Side-chain replacements in a minibinder against a Prunus leucine-rich repeat protein

The target is a leucine-rich repeat-containing N-terminal plant-type domain-containing protein from Prunus.

Target sequence: MELHGRLILFTFLHGFLLLCMNTPMESATLPSCNTFGNETDRLALLDLKKRITQDPLHVMSSWNDSLNFCDWVGVTCNRCTKRVVILKLTAQKLAGSLPKSIGNLSHLTGIDLVNNSFAGEIPQEIGRLGSLRSLNLSRNSFGGKIPSNISHCAQLRVIRLSIK

Starting minibinder sequence: DNYTYDFLILIEPIGGYKIFIFRLKSEASREAQIRVLRERVIDVFKEKNPDLIYEITVDKDGLLVLTIIIKQ

Predicted structure:
Amino acid sequence: MELHGRLILFTFLHGFLLLCMNTPMESATLPSCNTFGNETDRLALLDLKKRITQDPLHVMSSWNDSLNFCDWVGVTCNRCTKRVVILKLTAQKLAGSLPKSIGNLSHLTGIDLVNNSFAGEIPQEIGRLGSLRSLNLSRNSFGGKIPSNISHCAQLRVIRLSIK
Amino acid sequence: DNYTYDFLILIEPIGGYKIFIFRLKSEASREAQIRVLRERVIDVFKEKNPDLIYEITVDKDGLLVLTIIIKQ
């Protein structure tokens, strides 16, 4: 006779059913995503747009108020936070420089500006990017010093860049 | 000079230190490449980390490699 086993099984099943019935049922709805509070990212991207001096392919034309900045060419946002996580503008024939406010894009994980004509120094504010994992600035016209503040990017392991 | 200096930079945090490895590829003279490493990397990193140690070596392909070690 398995009386202990049957009693334990009934008690467990009863407790399990009560737990299931008393568990909050609402979990199928996606969390409310942030639709506000992204002004810092937008302003930093507009600062970059202001520093573009040549744009023969009209890449920056999508960077305007008629589109959310998450739909701008080269900009990838996190789906829920709507913060910029990737900036990728490879081989777009762009000329210009990086603004100090690049360091305000605090959720950036990747920057890829390979094969353009960006110039000037890489701003030390790049060191504010605590989530940055990838930085590709090769095949450009950057100059000056390599910013020592890259040591503050805790997630960064590999950098590719070209300096004149 | 009109040369390009291509860097591959590897960063390794190890036991309270951070190690930077700068692999430099350029058509410029060896002397010009060392000057770039001094002026644009070593001197810059020393401003914030005066106790850093460094060495310059040559890898198996003949490229200059700068290693910088910084205490966190």

All structures here, and the effect of each replacement, are inferred from computational predictions rather than measured.

What happens when the binder's first helix takes Arg40 to Ser and Phe45 to Glu? Arg40 lies against target Gly144 and Ile163 and hydrogen-bonds to the Lys164 backbone, while Phe45 covers target Ser148 and Ile150.

The modelled interface deteriorates sharply. Ser40 bonds to the target's Gly144 backbone but misses Ile163 and Lys164, and Glu45 only grazes Ser148. Lost reach and lost hydrophobic cover could both contribute.

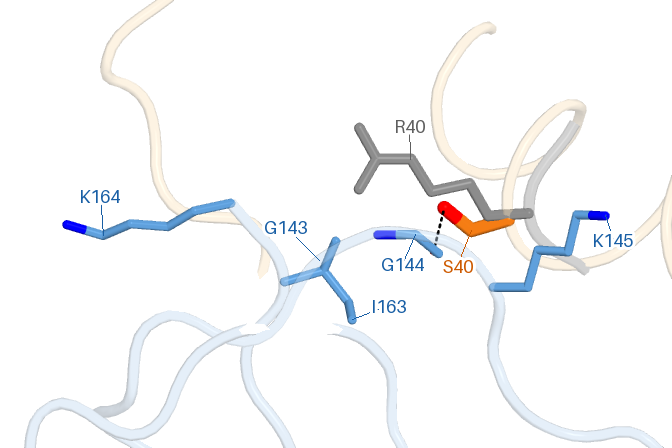
Arg40 to Ser, with the old side chain gray, the new one orange, and target residues including Gly144, Ile163 and Lys164 blue. Each close-up shows one of several predicted models, with close polar atoms joined by dashes; the text follows the consensus of the predictions, so the two can differ.

How does the binder's first strand respond to Leu8 to Trp with Ile11 to Gln? Leu8 rests on target Arg160; Ile11 touches target Leu156 and Arg157 and pairs with the latter's backbone.

This variant is predicted to weaken binding greatly. It finds no reliable placement on the target, so its contacts cannot be read, and neither replacement can be singled out.

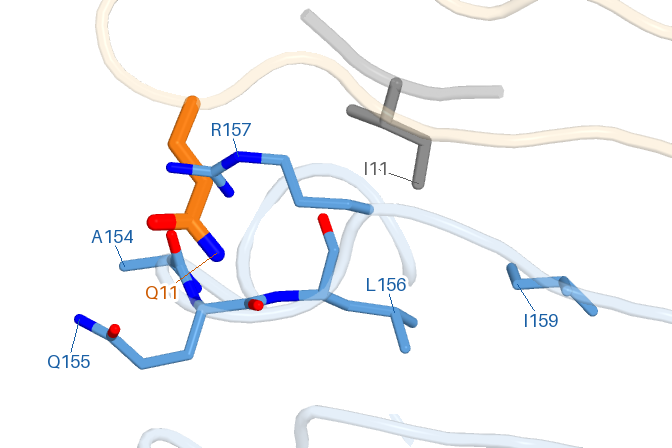
Ile11 to Gln, overlaid on the earlier design's pose, near target Leu156, Arg157 and Ile159.

What about Phe7 to Leu alone? This binder residue pairs with the backbone of target Leu161 and nestles against Ile146 and Leu161.

The modelled interface suffers badly, and the binder's position becomes uncertain. Leucine is also hydrophobic, so the size or flat shape of the ring probably matters in this nonpolar patch.

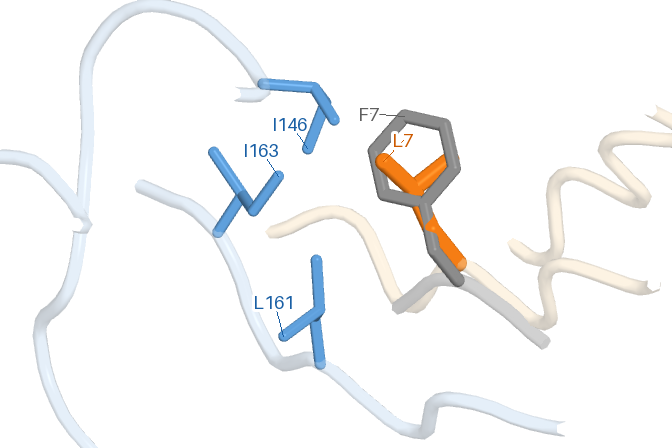
Phe7 to Leu beside target Ile146, Leu161 and Ile163.

Arg38, in the binder's first helix, makes no lasting contact with the target. What does Arg38 to Lys do?

It is predicted to strengthen binding, and this variant becomes the baseline, the design on which further replacements are made. Lys38 keeps the positive charge and likewise has no stable target partner, so the contacts do not explain the gain.

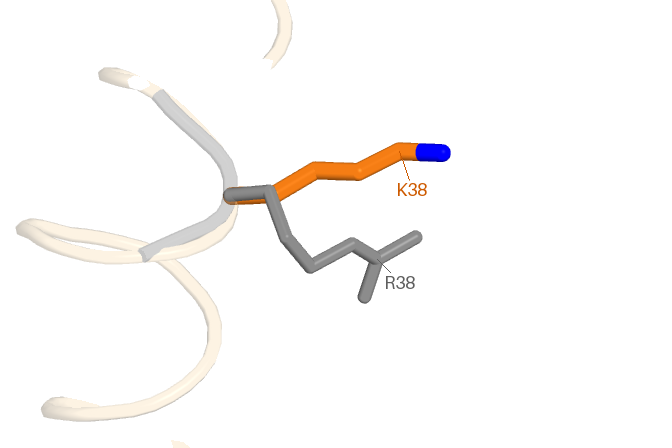
Arg38 to Lys, with no target residue near enough to draw.

On the binder's second strand, Phe20 leans against target Ile150 and Ser151. What follows from Phe20 to Ile?

The modelled interface improves, and Ile20 joins Lys38 in the baseline. Ile20 only brushes Ser151, but binder Ile9 now reaches target Ile150. A smaller, beta-branched residue suits a strand and may let its neighbours settle closer to the target.

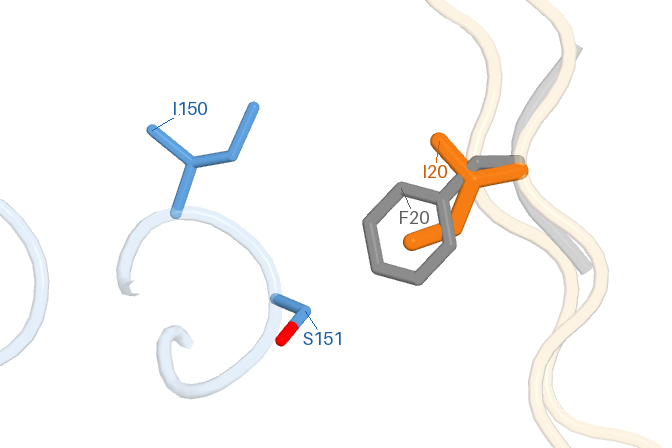
Phe20 to Ile next to target Ile150 and Ser151.

What comes of Arg40 to Glu? In the baseline, this binder arginine hydrogen-bonds to the backbones of target Gly144 and Lys164 and lies against Gly144 and Ile163.

Predicted binding is much weaker. Glu40 retains the main-chain bond to target Ile146 and touches Ile163, but the bonds to Gly144 and Lys164 vanish, as does binder Thr4's bond to Lys164. A likely reason is that arginine donates hydrogen bonds to backbone oxygens, which a carboxylate cannot do.

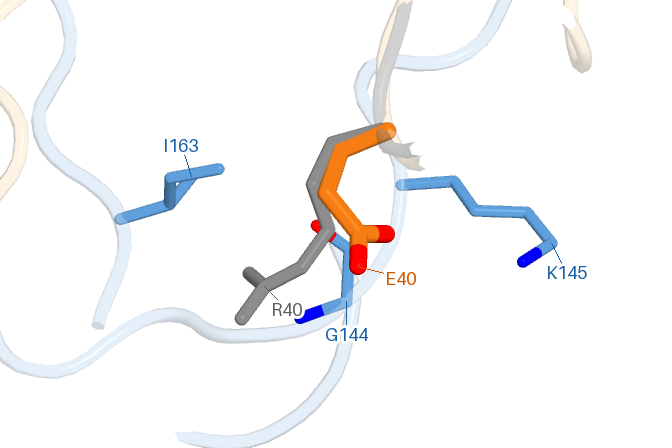
Arg40 to Glu near target Gly144, Lys145 and Ile163, with the old binder superimposed on the new pose.

Next door in the binder helix, Val41 touches target Ile146. How does Val41 to Met fare?

The modelled interface deteriorates markedly. Met41 still meets Ile146, but binder Ile9 and Phe45 both lose target Ile150. The longer side chain may crowd a space that valine already fills, disturbing the surrounding hydrophobic cluster.

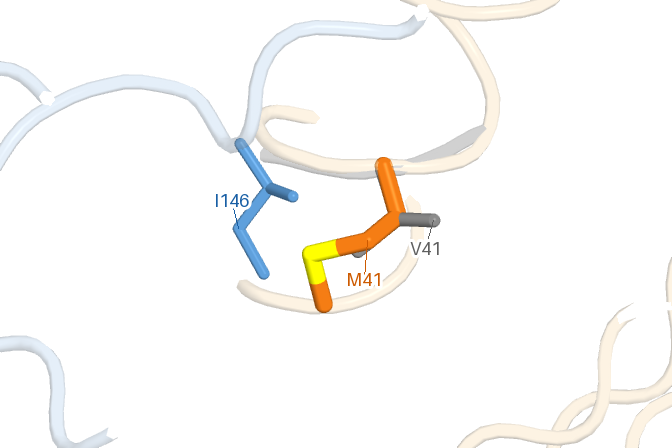
Val41 to Met beside target Ile146.

What if Arg40 to Gln comes with Glu47 to Asp? Binder Arg40 holds the target backbone at Gly144 and Lys164, whereas Glu47, on the same helix, has no persistent target contact.

The pair is predicted to weaken binding substantially. Gln40 touches target Gly144 and bonds to the Lys145 backbone, but neither it nor binder Thr4 bonds to Lys164. Asp47 stays unengaged. The contacts point toward position 40, although this variant does not isolate it.

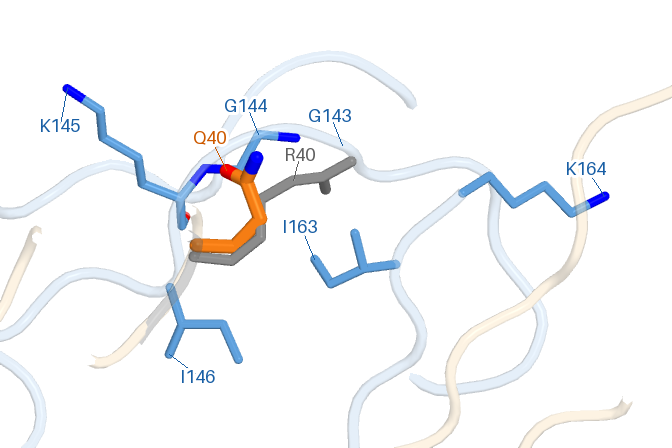
Arg40 to Gln among target Gly144, Lys145, Ile146, Ile163 and Lys164.

Binder Leu8 sits against target Arg160, and Lys18, on the binder's second strand, bonds to the backbone of target Ser151. What is the effect of Leu8 to Tyr with Lys18 to Glu?

The modelled interface deteriorates. Tyr8 keeps the Arg160 contact, Glu18 touches Ser151 without the hydrogen bond, and binder Ile9 and Leu10 lose target Ile150 and Val158, respectively. Either the bulkier ring or the missing lysine donor could be responsible.

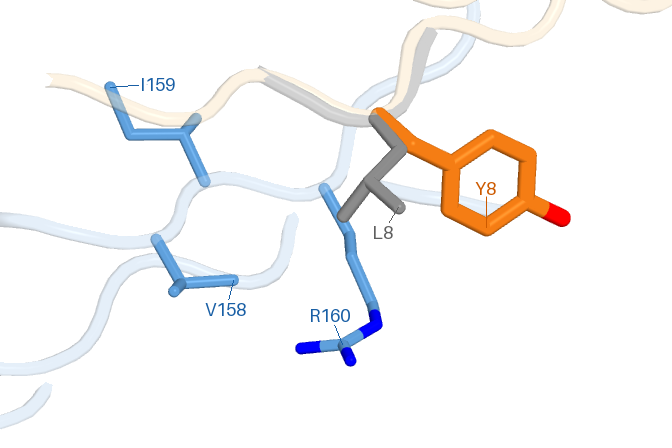
Leu8 to Tyr alongside target Val158, Ile159 and Arg160.

And Ile11 to Asp together with Lys18 to Thr? In the baseline, these binder residues hydrogen-bond to the target backbone at Arg157 and Ser151, respectively.

Predicted binding falls steeply, with no dependable bound arrangement to inspect. Aspartate is a poor strand former and threonine lacks lysine's reach, but their separate effects are unknown.

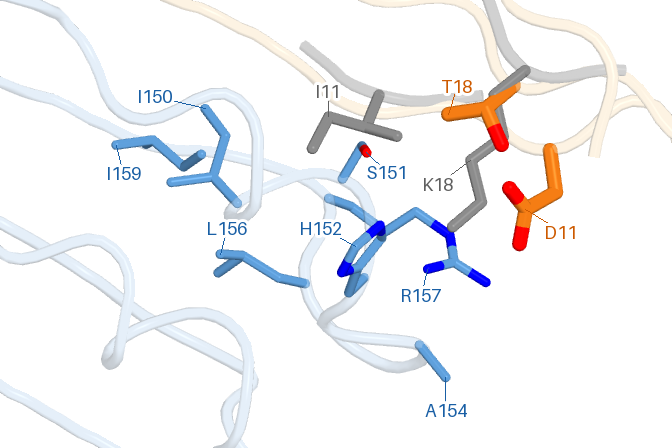
Ile11 to Asp and Lys18 to Thr, overlaid on the earlier design's pose, near target Ser151, Leu156 and Arg157.

Back on the binder helix, Phe45 covers target Ser148 and Ile150, and Lys48 hydrogen-bonds to target Asn149. Where do Phe45 to Val and Lys48 to Leu lead?

They lead to a much poorer modelled interface. Val45 has no lasting hold on the target, and Leu48 merely skims Ser148. Binder Val44 picks up Ser148, apparently too little to offset the loss of a ring and a hydrogen bond.

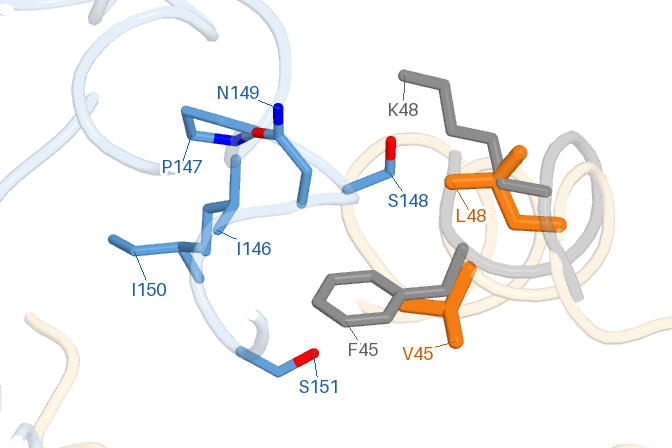
Phe45 to Val and Lys48 to Leu near target Ser148, Asn149 and Ile150.

How does Arg40 to Tyr compare with the baseline, where the binder's arginine spans target Gly144, Ile163 and Lys164?

It is predicted to weaken binding. Tyr40 lies against target Gly144, Lys145 and Ile163 but lacks arginine's bonds to the Gly144 and Lys164 backbones. That packing may explain why the cost is smaller than with glutamate.

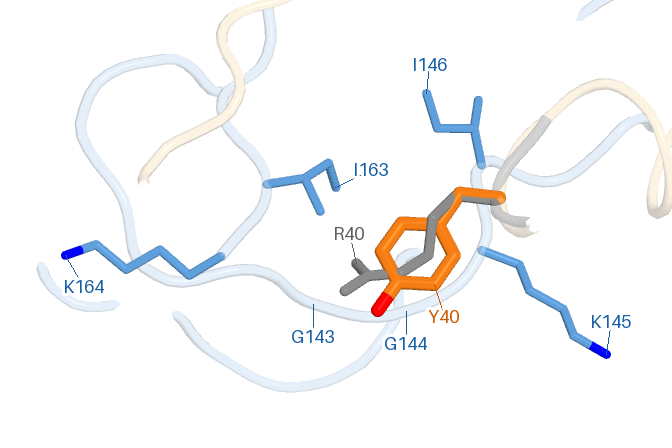
Arg40 to Tyr with target Gly144, Lys145, Ile163 and Lys164.

What does Phe45 to Ile do by itself, where the binder's ring meets target Ser148 and Ile150?

The modelled interface deteriorates severely. Ile45 makes no sustained target contact, and although binder Val44 gains Ser148, binder Ile9 loses Ile150. Isoleucine may be too short, or its beta branch may sit poorly in the helix.

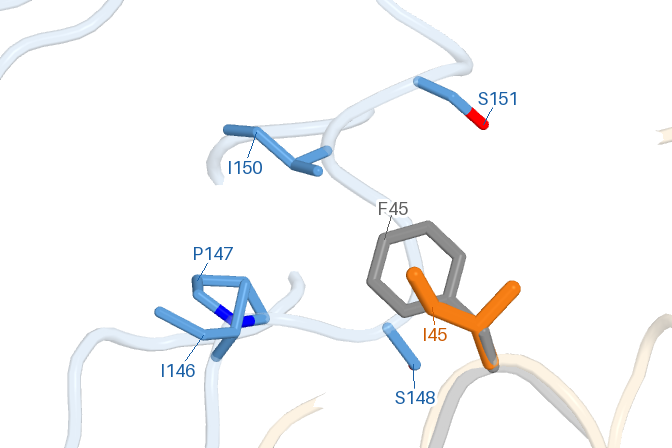
Phe45 to Ile near target Pro147, Ser148 and Ile150.

And Phe45 to Leu, which offers the same target residues, Ser148 and Ile150, a differently branched side chain?

Again, binding is predicted to weaken greatly. Leu45 hardly reaches Ser148, binder Ile9 loses target Ile150, and binder Arg40 no longer rests against target Gly144. Since leucine suits helices, the ring's reach and area are a likelier explanation than helix preference.

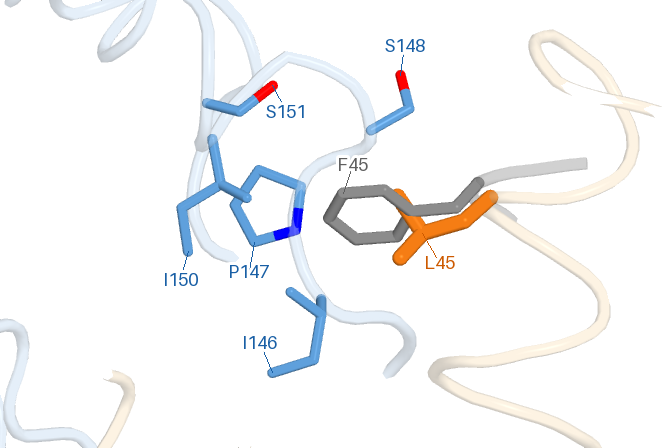
Phe45 to Leu near target Ile146, Ser148 and Ile150.

Binder Leu8 contacts target Arg160, while binder Ile20 lightly touches target Ser151. What happens with Leu8 to Met and Ile20 to Val?

The modelled interface worsens. Both new residues keep those contacts, yet binder Ile9 and Phe45 lose target Ile150. Valine may be too small to support that cluster, though an effect of Met8 cannot be excluded.

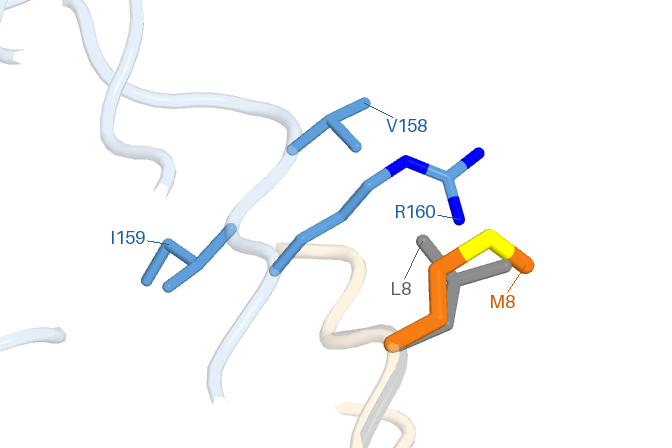
Leu8 to Met alongside target Val158, Ile159 and Arg160.

At the end of the binder helix, Lys48 bonds to target Asn149, while Asn49 in the following loop has no regular target partner. What do Lys48 to Glu and Asn49 to Tyr bring?

Together they are predicted to strengthen binding, and both enter the baseline. Glu48 lies against and hydrogen-bonds to target Ser148 and His152, and Tyr49 does the same with Ser151. Binder Lys18 adds a bond to the target's Cys153 backbone, though Arg40 loses target Ile163. A carboxylate and a phenol seem well matched to this polar helical face, but the credit cannot be divided.

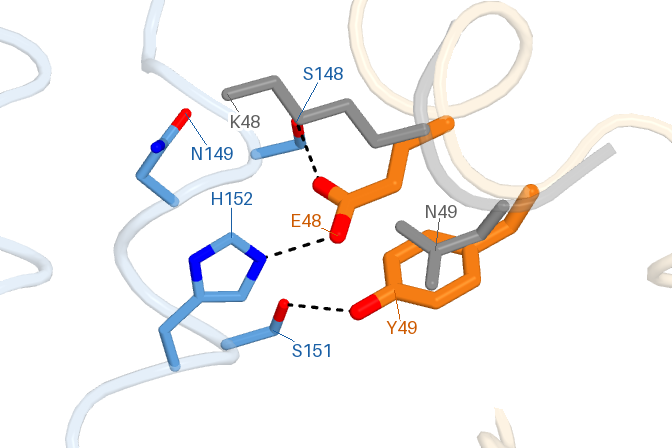
Lys48 to Glu and Asn49 to Tyr near target Ser148, Asn149, Ser151 and His152, with the old binder superimposed on the new pose.

What about Asp59 to Glu, at a position on the binder's third strand with no consistent target contact?

The modelled interface is about as good as before, and the baseline keeps Asp59. Glu59 also stays unengaged. Binder Ile9 loses target Ile150 here too, which cautions against blaming earlier setbacks on that contact alone.

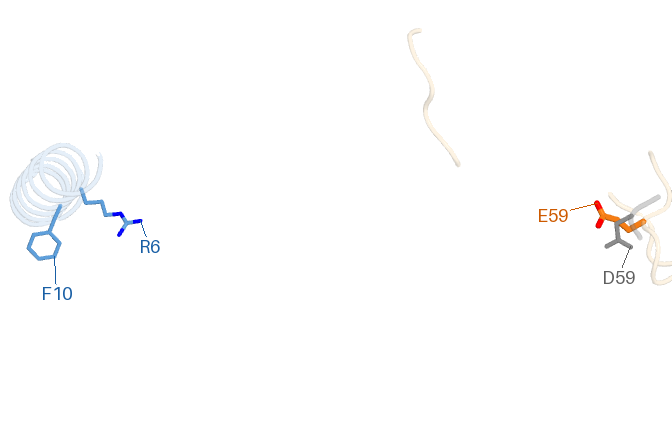
Asp59 to Glu with target Arg6 and Phe10.

Lys46, on the binder's first helix, also lacks a stable target partner. How does Lys46 to Leu turn out?

Predicted binding is essentially unchanged, so Lys46 stays. Leu46 does not engage the target, and gains elsewhere, at target Leu161 and Ile163, may balance losses at Ser151, Cys153 and Ser162.

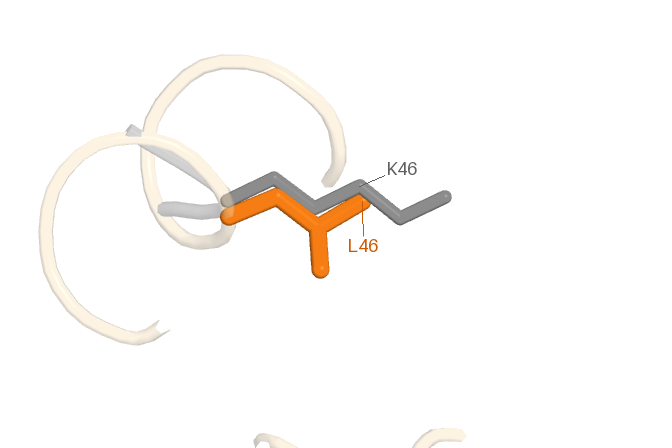
Lys46 to Leu, with no target residue close enough to show.

Ile14 lies on the binder's first strand without a lasting target contact. What does Ile14 to Pro do?

The modelled interface deteriorates drastically, leaving no trustworthy placement for the binder. Proline removes a backbone hydrogen-bond donor and restricts the chain, so directly after binder Pro13 it may distort the strand that pairs with the target.

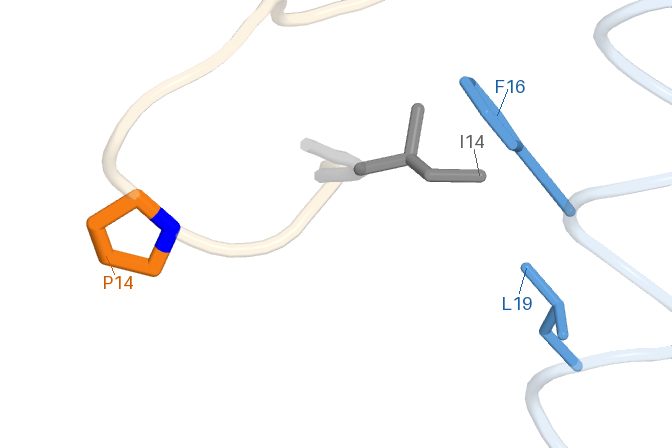
Ile14 to Pro, overlaid on the earlier design's pose, with target Phe16 and Leu19.

The best design therefore carries Phe20 to Ile, Arg38 to Lys, Lys48 to Glu and Asn49 to Tyr. Its interface is modelled with confidence and is greatly improved over the start.

Final sequence: DNYTYDFLILIEPIGGYKIIIFRLKSEASREAQIRVLKERVIDVFKEEYPDLIYEITVDKDGLLVLTIIIKQ

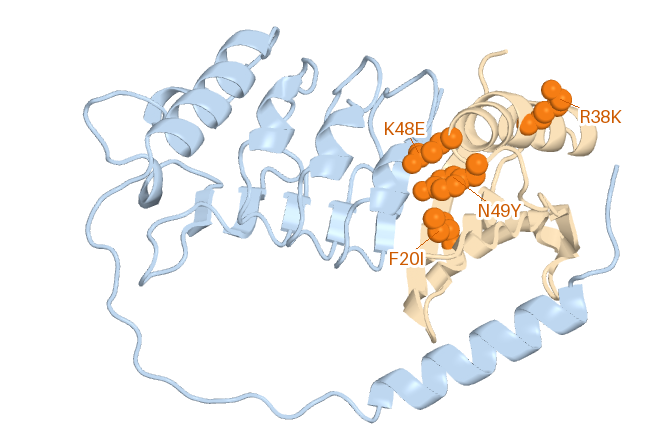
The whole final complex, with the target pale blue, the binder pale orange, and side chains that differ from the start as orange spheres.

What, then, does this target want from a binder? The predictions favor a strand whose residues 5, 7, 9 and 11 pair with the backbone of target Ile163, Leu161, Ile159 and Arg157. Around target Ile146 and Ile150 they favor closely fitted hydrophobic side chains from the binder: rings at Phe7 and Phe45, compact Val41, and isoleucine over phenylalanine at position 20. At binder position 40, arginine is preferred, and it alone among the residues tried bonds to the target's Lys164 backbone. The polar face formed by target Ser148, Ser151 and His152 is served by binder Glu48 and Tyr49 as a pair, with Lys18 bonding to the target backbone nearby.

The predictions disfavor aliphatic replacements at binder positions 7 and 45, methionine at 41, a negative charge at 40 and proline at 14. Polar residues at 11 and changes at 8 or 18 also look risky, although these appear only alongside other replacements.